# Shaping a nanobody against a DUF3168 protein

The surface this nanobody covers is a stretch of β-sheet with an adjoining loop, where tyrosines and aliphatic side chains lie among polar groups. It belongs to a DUF3168 domain-containing protein from Anaerovibrio. All structures and binding effects described here are computed, and none is measured.

Target sequence: MEILKNVISELKQQLKISVYHHYSPNNRDFPNIVYSVISDTPGLHGDDKELNSNITIRLYVITKDGVYYELQKAINNIMVNLGFSRGQSAELTQDSYKVKTLDFKISI

Starting nanobody: QVQLVESGGGLVQPGRSLRLSCAASGYSGLILLMAWYRQAPGKQRELVASIYIDGLAEYADSVKGRFTISRDNGKNTVYLQMNSLKPEDTAVYYCNVDSSDYWGQGTQVTVSS

Structure prediction before any mutation:
């Protein structure tokens, strides 16, 4: 998915942090971002022949100190510049880790 | 050291249910993604279901509607509720955390008349 490659590239380059798919490595590289793609378009077959999808990307922003303000602001600016609109967000904690979820939506 | 202990497998008749559990221990760090894989004799290990720390779940097409993945973040434990079991679900089931190279011994599920 070309837009996804653009998202990953821009996040890495502008934020200078690691961006992963599906997992966060067991290391000390914080903050970092893990992303997952959530599609709300029925019938997306994974064949890549479908277009005109409503795409939702969920970013898991992972920190140990729970300080997100400047990072979230930067992420929002990057994603909006790429054509996404902001969706819901939430915070959660597991052990000493703080995770902020940020949803971004685009129609393509 | 990371240890993954799967349990809950067994021999059941078609149409019945099983609930698998997997506890992860010795893992230092956040477990963002937990998953179940299965491997049938002569086949490659395949992803069955995965679940993120916030409950976002994904399923293989072959199990959608029949299997439900869940997790207990306080116990670092992942579950697989398997309903309406079919003979083709027969496999050794493995859990995995964060797409790591760590694997347990798995738990055998056999669906047979």
């Amino acid at each position: 998915m070309e837009i996804l490659k653009n998202v990953i590239s821009e996040l890495k380059q502008q934020l200078k942090i690691s961006v992963y798919h599906h997992y966060s490595p067991n290391n000390r590289d914080f903050p970092n971002i893990v992303y997952s793609v959530i599609s709300d378009t029925p019938g997306l077959h994974g064949d890549d022949k479908e277009l005109n999808s409503n795409i939702t990307i969920r970013l898991y922003v992972i920190t140990k100190d729970g300080v997100y303000y400047e990072l979230q602001k930067a992420i929002n600016n990057i994603m909006v510049n790429l054509g996404f609109s902001r969706g819901q967000s939430a915070e959660l904690t597991q052990d000493s880790y703080k995770v902020k979820t940020l949803d971004f939506k685009i129609s393509i | 050291q990371v240890q993954l202990v799967e349990s809950g497998g067994g021999l059941v008749q078609p149409g019945r249910s099983l609930r698998l559990s997997c506890a992860a221990s010795g893992y230092s760090g956040l477990i963002l993604l937990m998953a179940w894989y299965r491997q049938a004799p002569g086949k490659q290990r395949e992803l069955v279901a995965s679940i993120y720390i916030d409950g976002l779940a994904e399923y293989a097409d072959s199990v959608k509607g029949r299997f439900t993945i869940s997790r207990d973040n306080g116990k670092n434990t992942v579950y697989l509720q398997m309903n309406s079991l079919k003979p083709e679900d027969t496999a050794v089931y493995y859990c995995n955390v964060d797409s790591s190279d760590y694997w347990g011994q798995g738990t055998q599920v056999t669906v047979s008349s």

Numbering is sequential along each chain, with no antibody scheme applied. Each round mutates the working design, meaning the best nanobody so far.

## The CDR1 and CDR2 footprint

Round 1 combines p.Ser28Asn in CDR1 with p.Glu58Arg in CDR2. The serine grazes target Asn26, and the glutamate target Ser36 and Val37. Predicted binding is improved, and both mutations are kept. Asn28 brushes target Asn27 while the arginine remains as loosely engaged as the glutamate, so the contacts do not explain the gain.

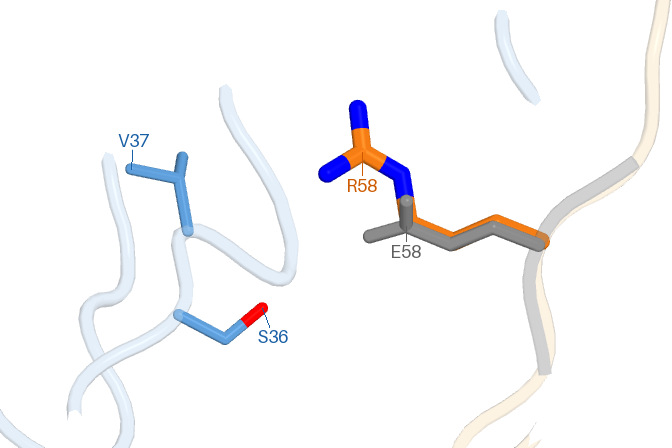
Mutation p.Glu58Arg beside target Ser36 and Val37, with the old side chain gray, the new one orange and the target blue. Each close-up shows one of several predicted models, with close polar atoms joined by dashes; the description keeps to bonds found in a majority of the models.

Round 2 tries p.Leu30Trp and p.Leu32Gln in CDR1. Leu30 rests against target Ile62, Gln94 and Tyr97, and Leu32 against target Tyr23, Val34 and Tyr60. The result is a large predicted loss. No reliable pose emerges; tryptophan may be too bulky, or glutamine too polar for its hydrophobic surroundings.

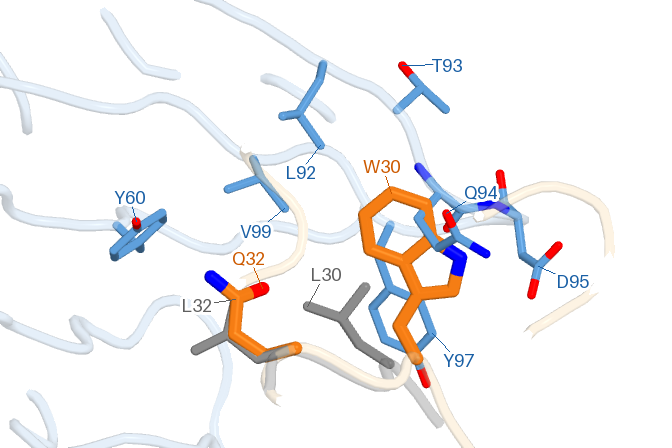
Mutations p.Leu30Trp and p.Leu32Gln laid onto the earlier pose, near target Tyr60, Gln94 and Tyr97.

Round 3 pairs p.Leu32Val, at that same leucine, with p.Tyr52Leu in CDR2. The tyrosine hydrogen-bonds to target His22 and packs against it, Ser36 and Tyr60. The modelled interface improves greatly, and this becomes the working design.

The nanobody shifts. Val32 pairs its backbone with that of target His22 and contacts target His22, Val34 and Tyr60, while Leu52 only skims the surface. Asn28 gains hydrogen bonds to target Tyr23 and Asn26, although some contacts around target Leu92 and Gln94 disappear. The smaller side chains probably let CDR1 settle close enough for backbone bonding, but neither can be credited alone.

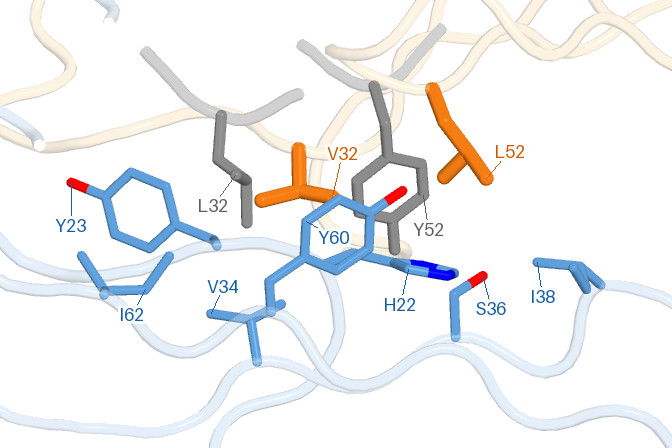
Mutations p.Leu32Val and p.Tyr52Leu among target His22, Val34, Ser36 and Tyr60.

## Around target His22 and Tyr23

Round 4 introduces p.Leu30Gly and p.Ile31Leu. Leu30 now adds a backbone bond with target Ser24 to its earlier packing, and Ile31 leans on target Tyr23. Predicted binding is sharply reduced. The variant cannot be placed with confidence, plausibly because glycine removes a hydrophobic anchor and loosens the loop.

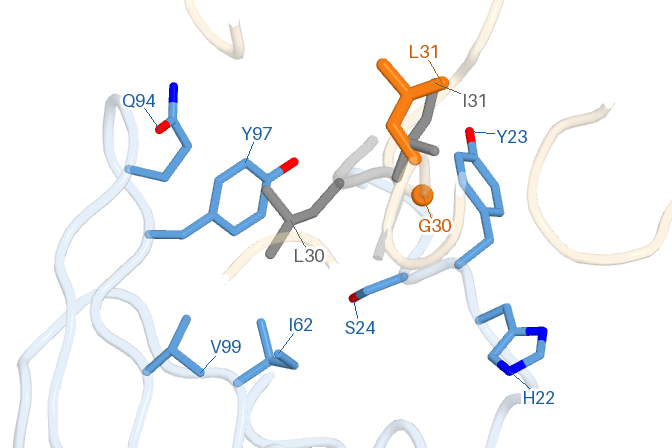
Mutations p.Leu30Gly and p.Ile31Leu laid onto the earlier pose, near target Tyr23, Ile62 and Tyr97.

Round 5 tests p.Leu52Phe with p.Asp98Ser in CDR3. Leu52 lightly touches target Ser36, Ile38 and Tyr60, as Asp98 does target His21 and His22. The pair is predicted to bind worse. Yet Phe52 packs against all three neighbours, and Ser98 bonds to the target His22 backbone. These added contacts leave the loss unexplained.

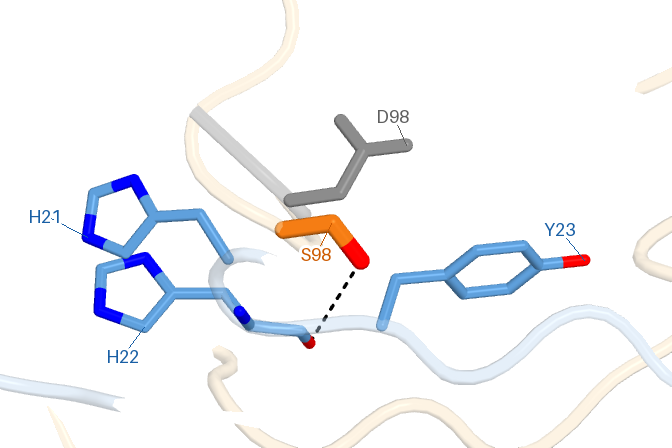
Mutation p.Asp98Ser beside target His21, His22 and Tyr23.

Round 6 brings p.Leu33Ile and p.Leu52Arg. Leu33 in CDR1 meets target His22 through both backbone bonding and packing, while Leu52 sits loosely by target Ile38. The mutations are predicted to destabilize the complex severely, and no dependable pose results. Branching close to the backbone might disturb the pairing, or the arginine's charge may be poorly accommodated.

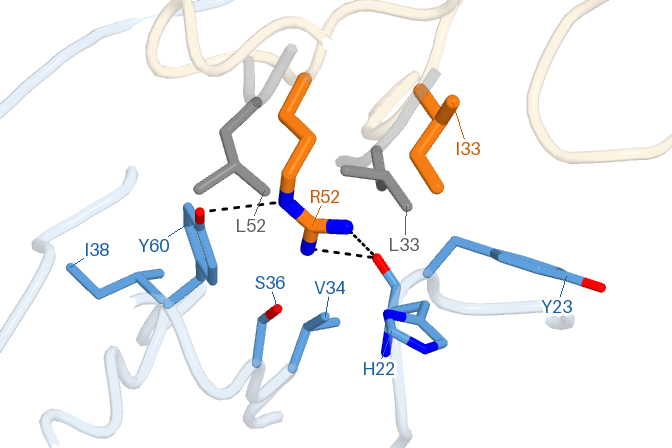
Mutations p.Leu52Arg and p.Leu33Ile with target His22, Ser36, Ile38 and Tyr60.

Round 7 alters CDR1 with p.Asn28Asp and p.Gly29Pro. Asn28 hydrogen-bonds to target Tyr23 and Asn26, and Gly29 skirts the same stretch. The modelled interface deteriorates badly. Pro29 contacts target Tyr23, but Asp28 switches to target Tyr97 and lies near target Asp95. Charge repulsion and a stiffened backbone could both contribute.

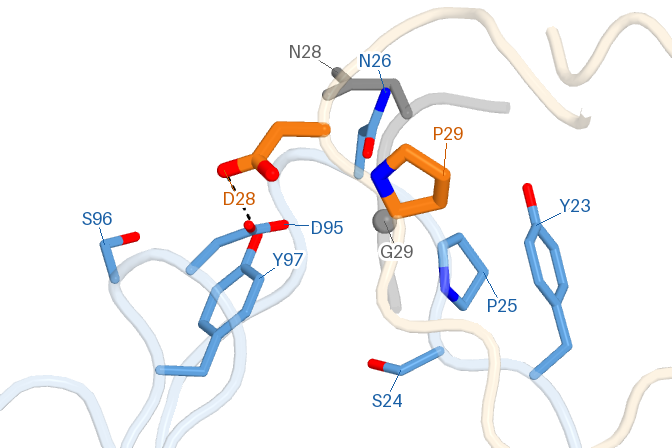
Mutations p.Asn28Asp and p.Gly29Pro near target Tyr23, Asn26, Asp95 and Tyr97.

Round 8 makes p.Leu33Tyr and p.Asp98Trp. Leu33 holds target His22, whereas Asp98 hardly reaches it. There is a predicted gain, and both join the working design. Tyr33 preserves the backbone bond and packing, and Trp98 lies against target His22 and Tyr23. Covering these rings with a broad indole is a likely benefit, though the two mutations are not separated.

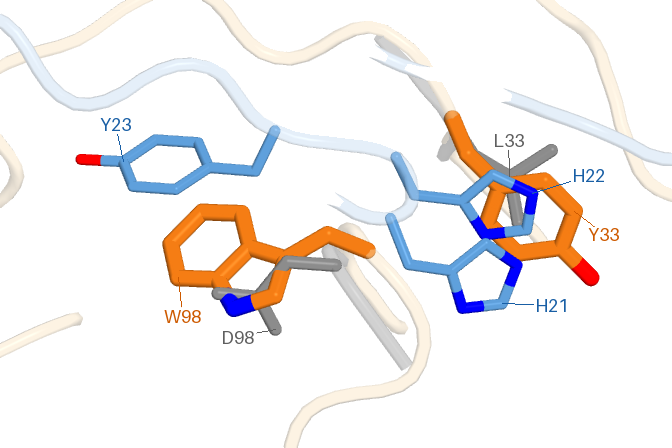
Mutations p.Asp98Trp and p.Leu33Tyr beside target His21, His22 and Tyr23.

## CDR2 and the sheet face

Round 9 couples p.Leu52Phe with p.Arg58Leu. Leu52 now rests on target Ser36, and binder Arg58 hydrogen-bonds to the backbone of target Val37. Predicted binding is reduced. Phe52 again spreads onto target Ile38 and Tyr60, but Leu58 cannot make the arginine's bond, which may outweigh the extra packing.

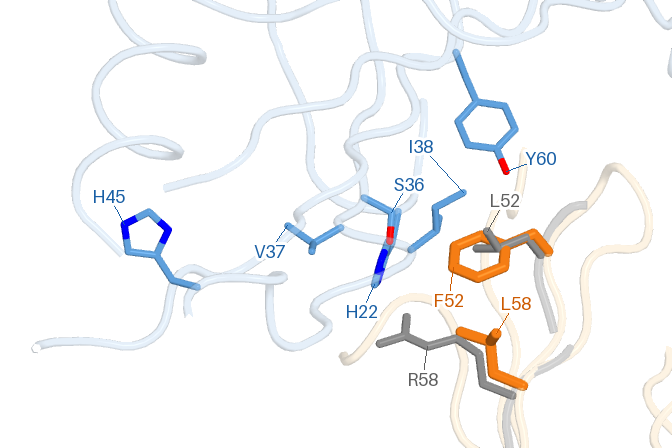
Mutations p.Leu52Phe and p.Arg58Leu with target Ser36, Val37, Ile38 and Tyr60.

Round 10 applies p.Tyr33Ile and p.Tyr59Met. Tyr33 pairs with target His22, while Tyr59 in CDR2 has no lasting target contact. A large predicted loss follows, with no trustworthy pose. This echoes the isoleucine in round 6, although methionine could also unsettle the nanobody itself.

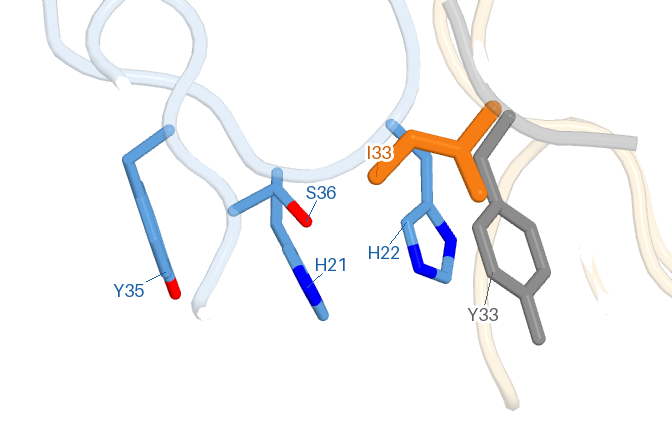
Mutation p.Tyr33Ile near target His21, His22, Tyr35 and Ser36.

Round 11 combines p.Ile53Phe and p.Trp98Glu. Ile53 in CDR2 nestles among target Tyr60, Leu92 and Gln94, and Trp98 covers target His22 and Tyr23. The variant is predicted to bind far worse. Phe53 loses target Tyr60. Glu98 still reaches both rings, but a small charged group is probably a poor substitute for the indole.

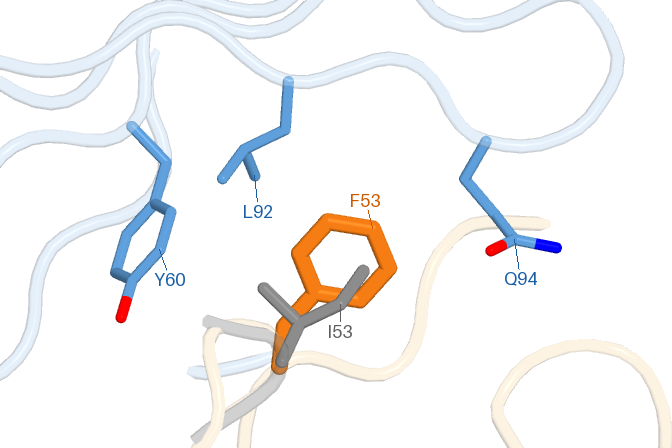
Mutation p.Ile53Phe among target Tyr60, Leu92 and Gln94.

Round 12 repeats p.Ile53Phe at that site and adds p.Leu52Val, where leucine contacts target Ser36. The modelled interface deteriorates steeply. Val52 scarcely reaches the sheet, while Phe53 keeps the isoleucine's partners and adds target Val99. The contacts explain little, though a rigid ring may fit poorly in both rounds.

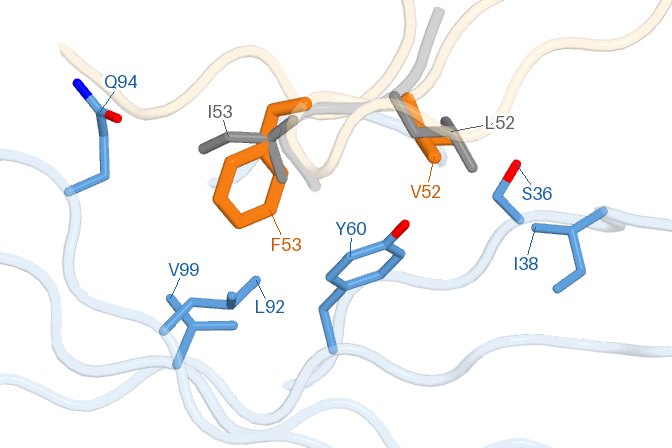
Mutations p.Ile53Phe and p.Leu52Val with target Ser36, Tyr60, Leu92 and Val99.

Round 13 tries p.Asp54Trp and p.Leu56Glu. Asp54 forms a salt bridge with target Arg58 and a hydrogen bond with target Tyr60; Leu56 covers target Ile38. Predicted binding is greatly reduced. Trp54 packs against target Tyr60, Leu92 and Val99, and Glu56 takes over the salt bridge. Moving the charge apparently cannot repay the lost hydrogen bond and leucine packing.

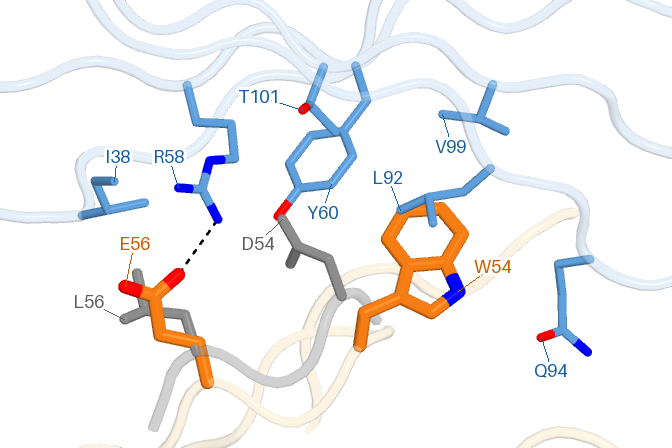
Mutations p.Asp54Trp and p.Leu56Glu near target Ile38, Arg58 and Tyr60.

## CDR1 and its neighbouring loops

Round 14 introduces p.Leu30Met and p.Leu52Met. Leu30 bonds to target Ser24 and lies against target Gln94 and Tyr97, while Leu52 meets target Ser36. The pair is predicted to destabilize the complex strongly. No convincing pose is found, suggesting that hydrophobicity alone is insufficient and that methionine's flexibility carries a cost.

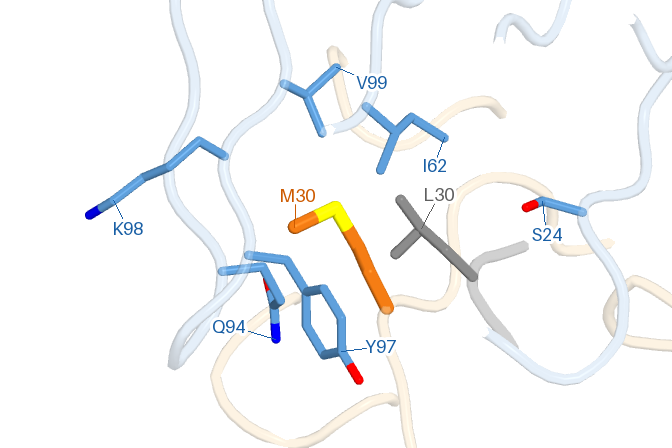
Mutation p.Leu30Met among target Ser24, Ile62, Gln94 and Tyr97.

Round 15 pairs p.Asn28Thr with p.Leu52Phe. Asn28 engages target Asn26 through backbone and side chain and also bonds to target Tyr23; Leu52 touches target Ser36. The predicted loss is large. Thr28 retains only the bond to target Tyr23, and Phe52 packs as before. Since the other Phe52 variants suffer less, releasing target Asn26 probably adds to the damage.

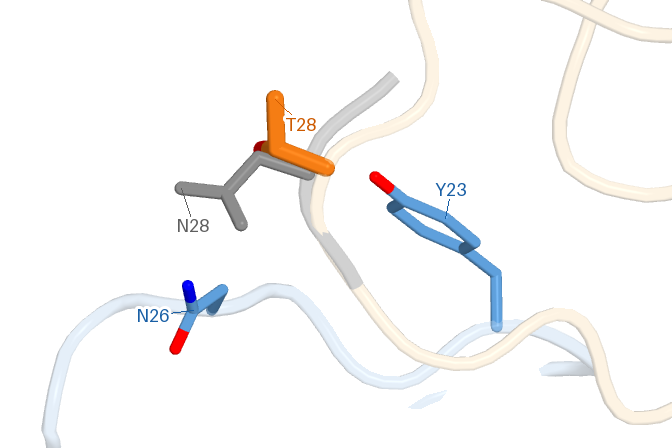
Mutation p.Asn28Thr beside target Tyr23 and Asn26.

Round 16 tests p.Leu30His and p.Trp98Leu, replacing the leucine on target Gln94 and Tyr97 and the tryptophan on target His22 and Tyr23. This nanobody is predicted to bind much worse. Its placement is uncertain, but a polar ring at position 30 and a smaller surface at 98 could weaken both patches.

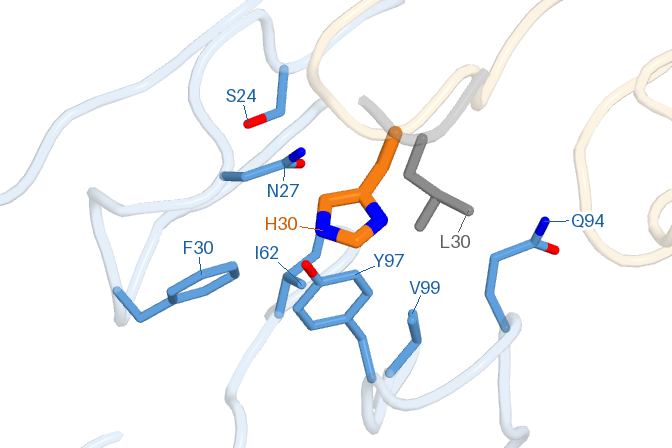
Mutation p.Leu30His near target Ile62, Gln94, Tyr97 and Val99.

Round 17 makes p.Tyr33Lys and p.Asp54Trp. Tyr33 sits on target His22, and Asp54 links target Arg58 and Tyr60. Predicted binding drops heavily, with no well-defined pose. Tryptophan cannot form the salt bridge, a plausible cost, and lysine may be a poorer partner for the histidine.

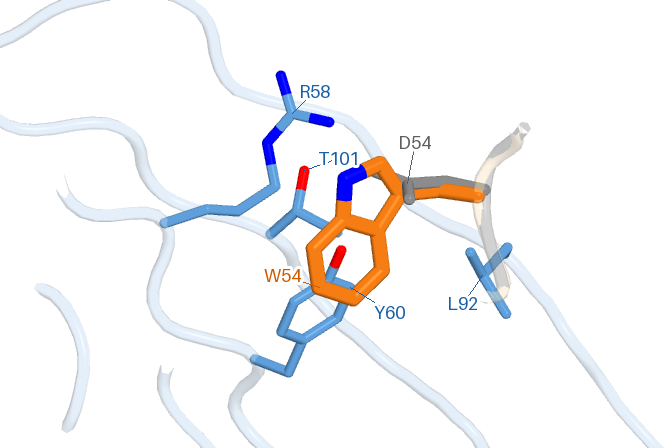
Mutation p.Asp54Trp laid onto the earlier pose, near target Arg58, Tyr60, Leu92 and Thr101.

Round 18 brings p.Val32Leu and p.Arg58Val. Val32 contacts target His22, Val34 and Tyr60, and binder Arg58 bonds to target Val37. The outcome is a large predicted loss. Leu32 keeps the valine's contacts and adds target Tyr23, but Val58 has no steady partner, Leu52 leaves target Ser36, and Trp98 leaves target His22. The longer leucine may prop the interface apart, compounding the missing hydrogen bond.

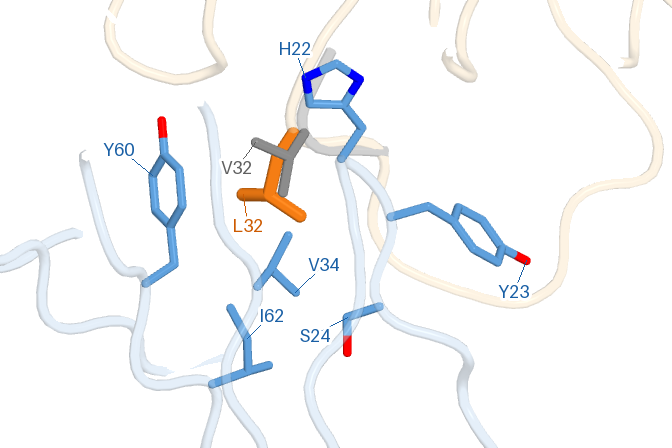
Mutation p.Val32Leu among target His22, Tyr23, Val34 and Tyr60.

## The whole interface

The best design is the one from round 8, carrying p.Ser28Asn, p.Leu32Val, p.Leu33Tyr, p.Tyr52Leu, p.Glu58Arg and p.Asp98Trp. It has a confidently modelled interface and is predicted to bind far better than the starting nanobody.

Final sequence: QVQLVESGGGLVQPGRSLRLSCAASGYNGLIVYMAWYRQAPGKQRELVASILIDGLARYADSVKGRFTISRDNGKNTVYLQMNSLKPEDTAVYYCNVWSSDYWGQGTQVTVSS

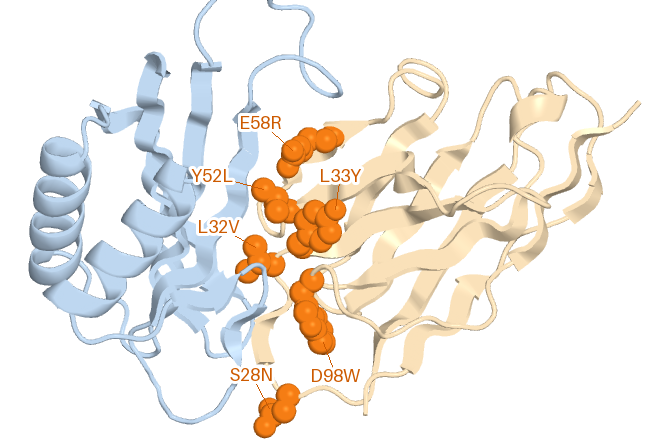
The final complex, with the target pale blue, the nanobody pale orange and the side chains that differ from the start as orange spheres.

The predictions favor a CDR1 that bonds backbone to backbone with the target: Asn28 with target Asn26, Leu30 with target Ser24, and Val32 and Tyr33 with target His22. The preferred side chains are a neutral amide at binder position 28, leucine at 30, something compact at 32, and aromatics at 33 and 98 around target His22 and Tyr23.

Across the sheet, they favor medium aliphatic residues at binder positions 52, 53 and 56, an aspartate at 54 facing target Arg58 and Tyr60, and an arginine at binder position 58 reaching the target Val37 backbone.

Because mutations come in pairs, the cautions for single positions are inferences. The models argue against replacing binder Leu30 or Asp54, placing isoleucine at 33, bringing an acid near target Asp95, or enlarging 52 or 53 to phenylalanine, even where the ring adds contacts.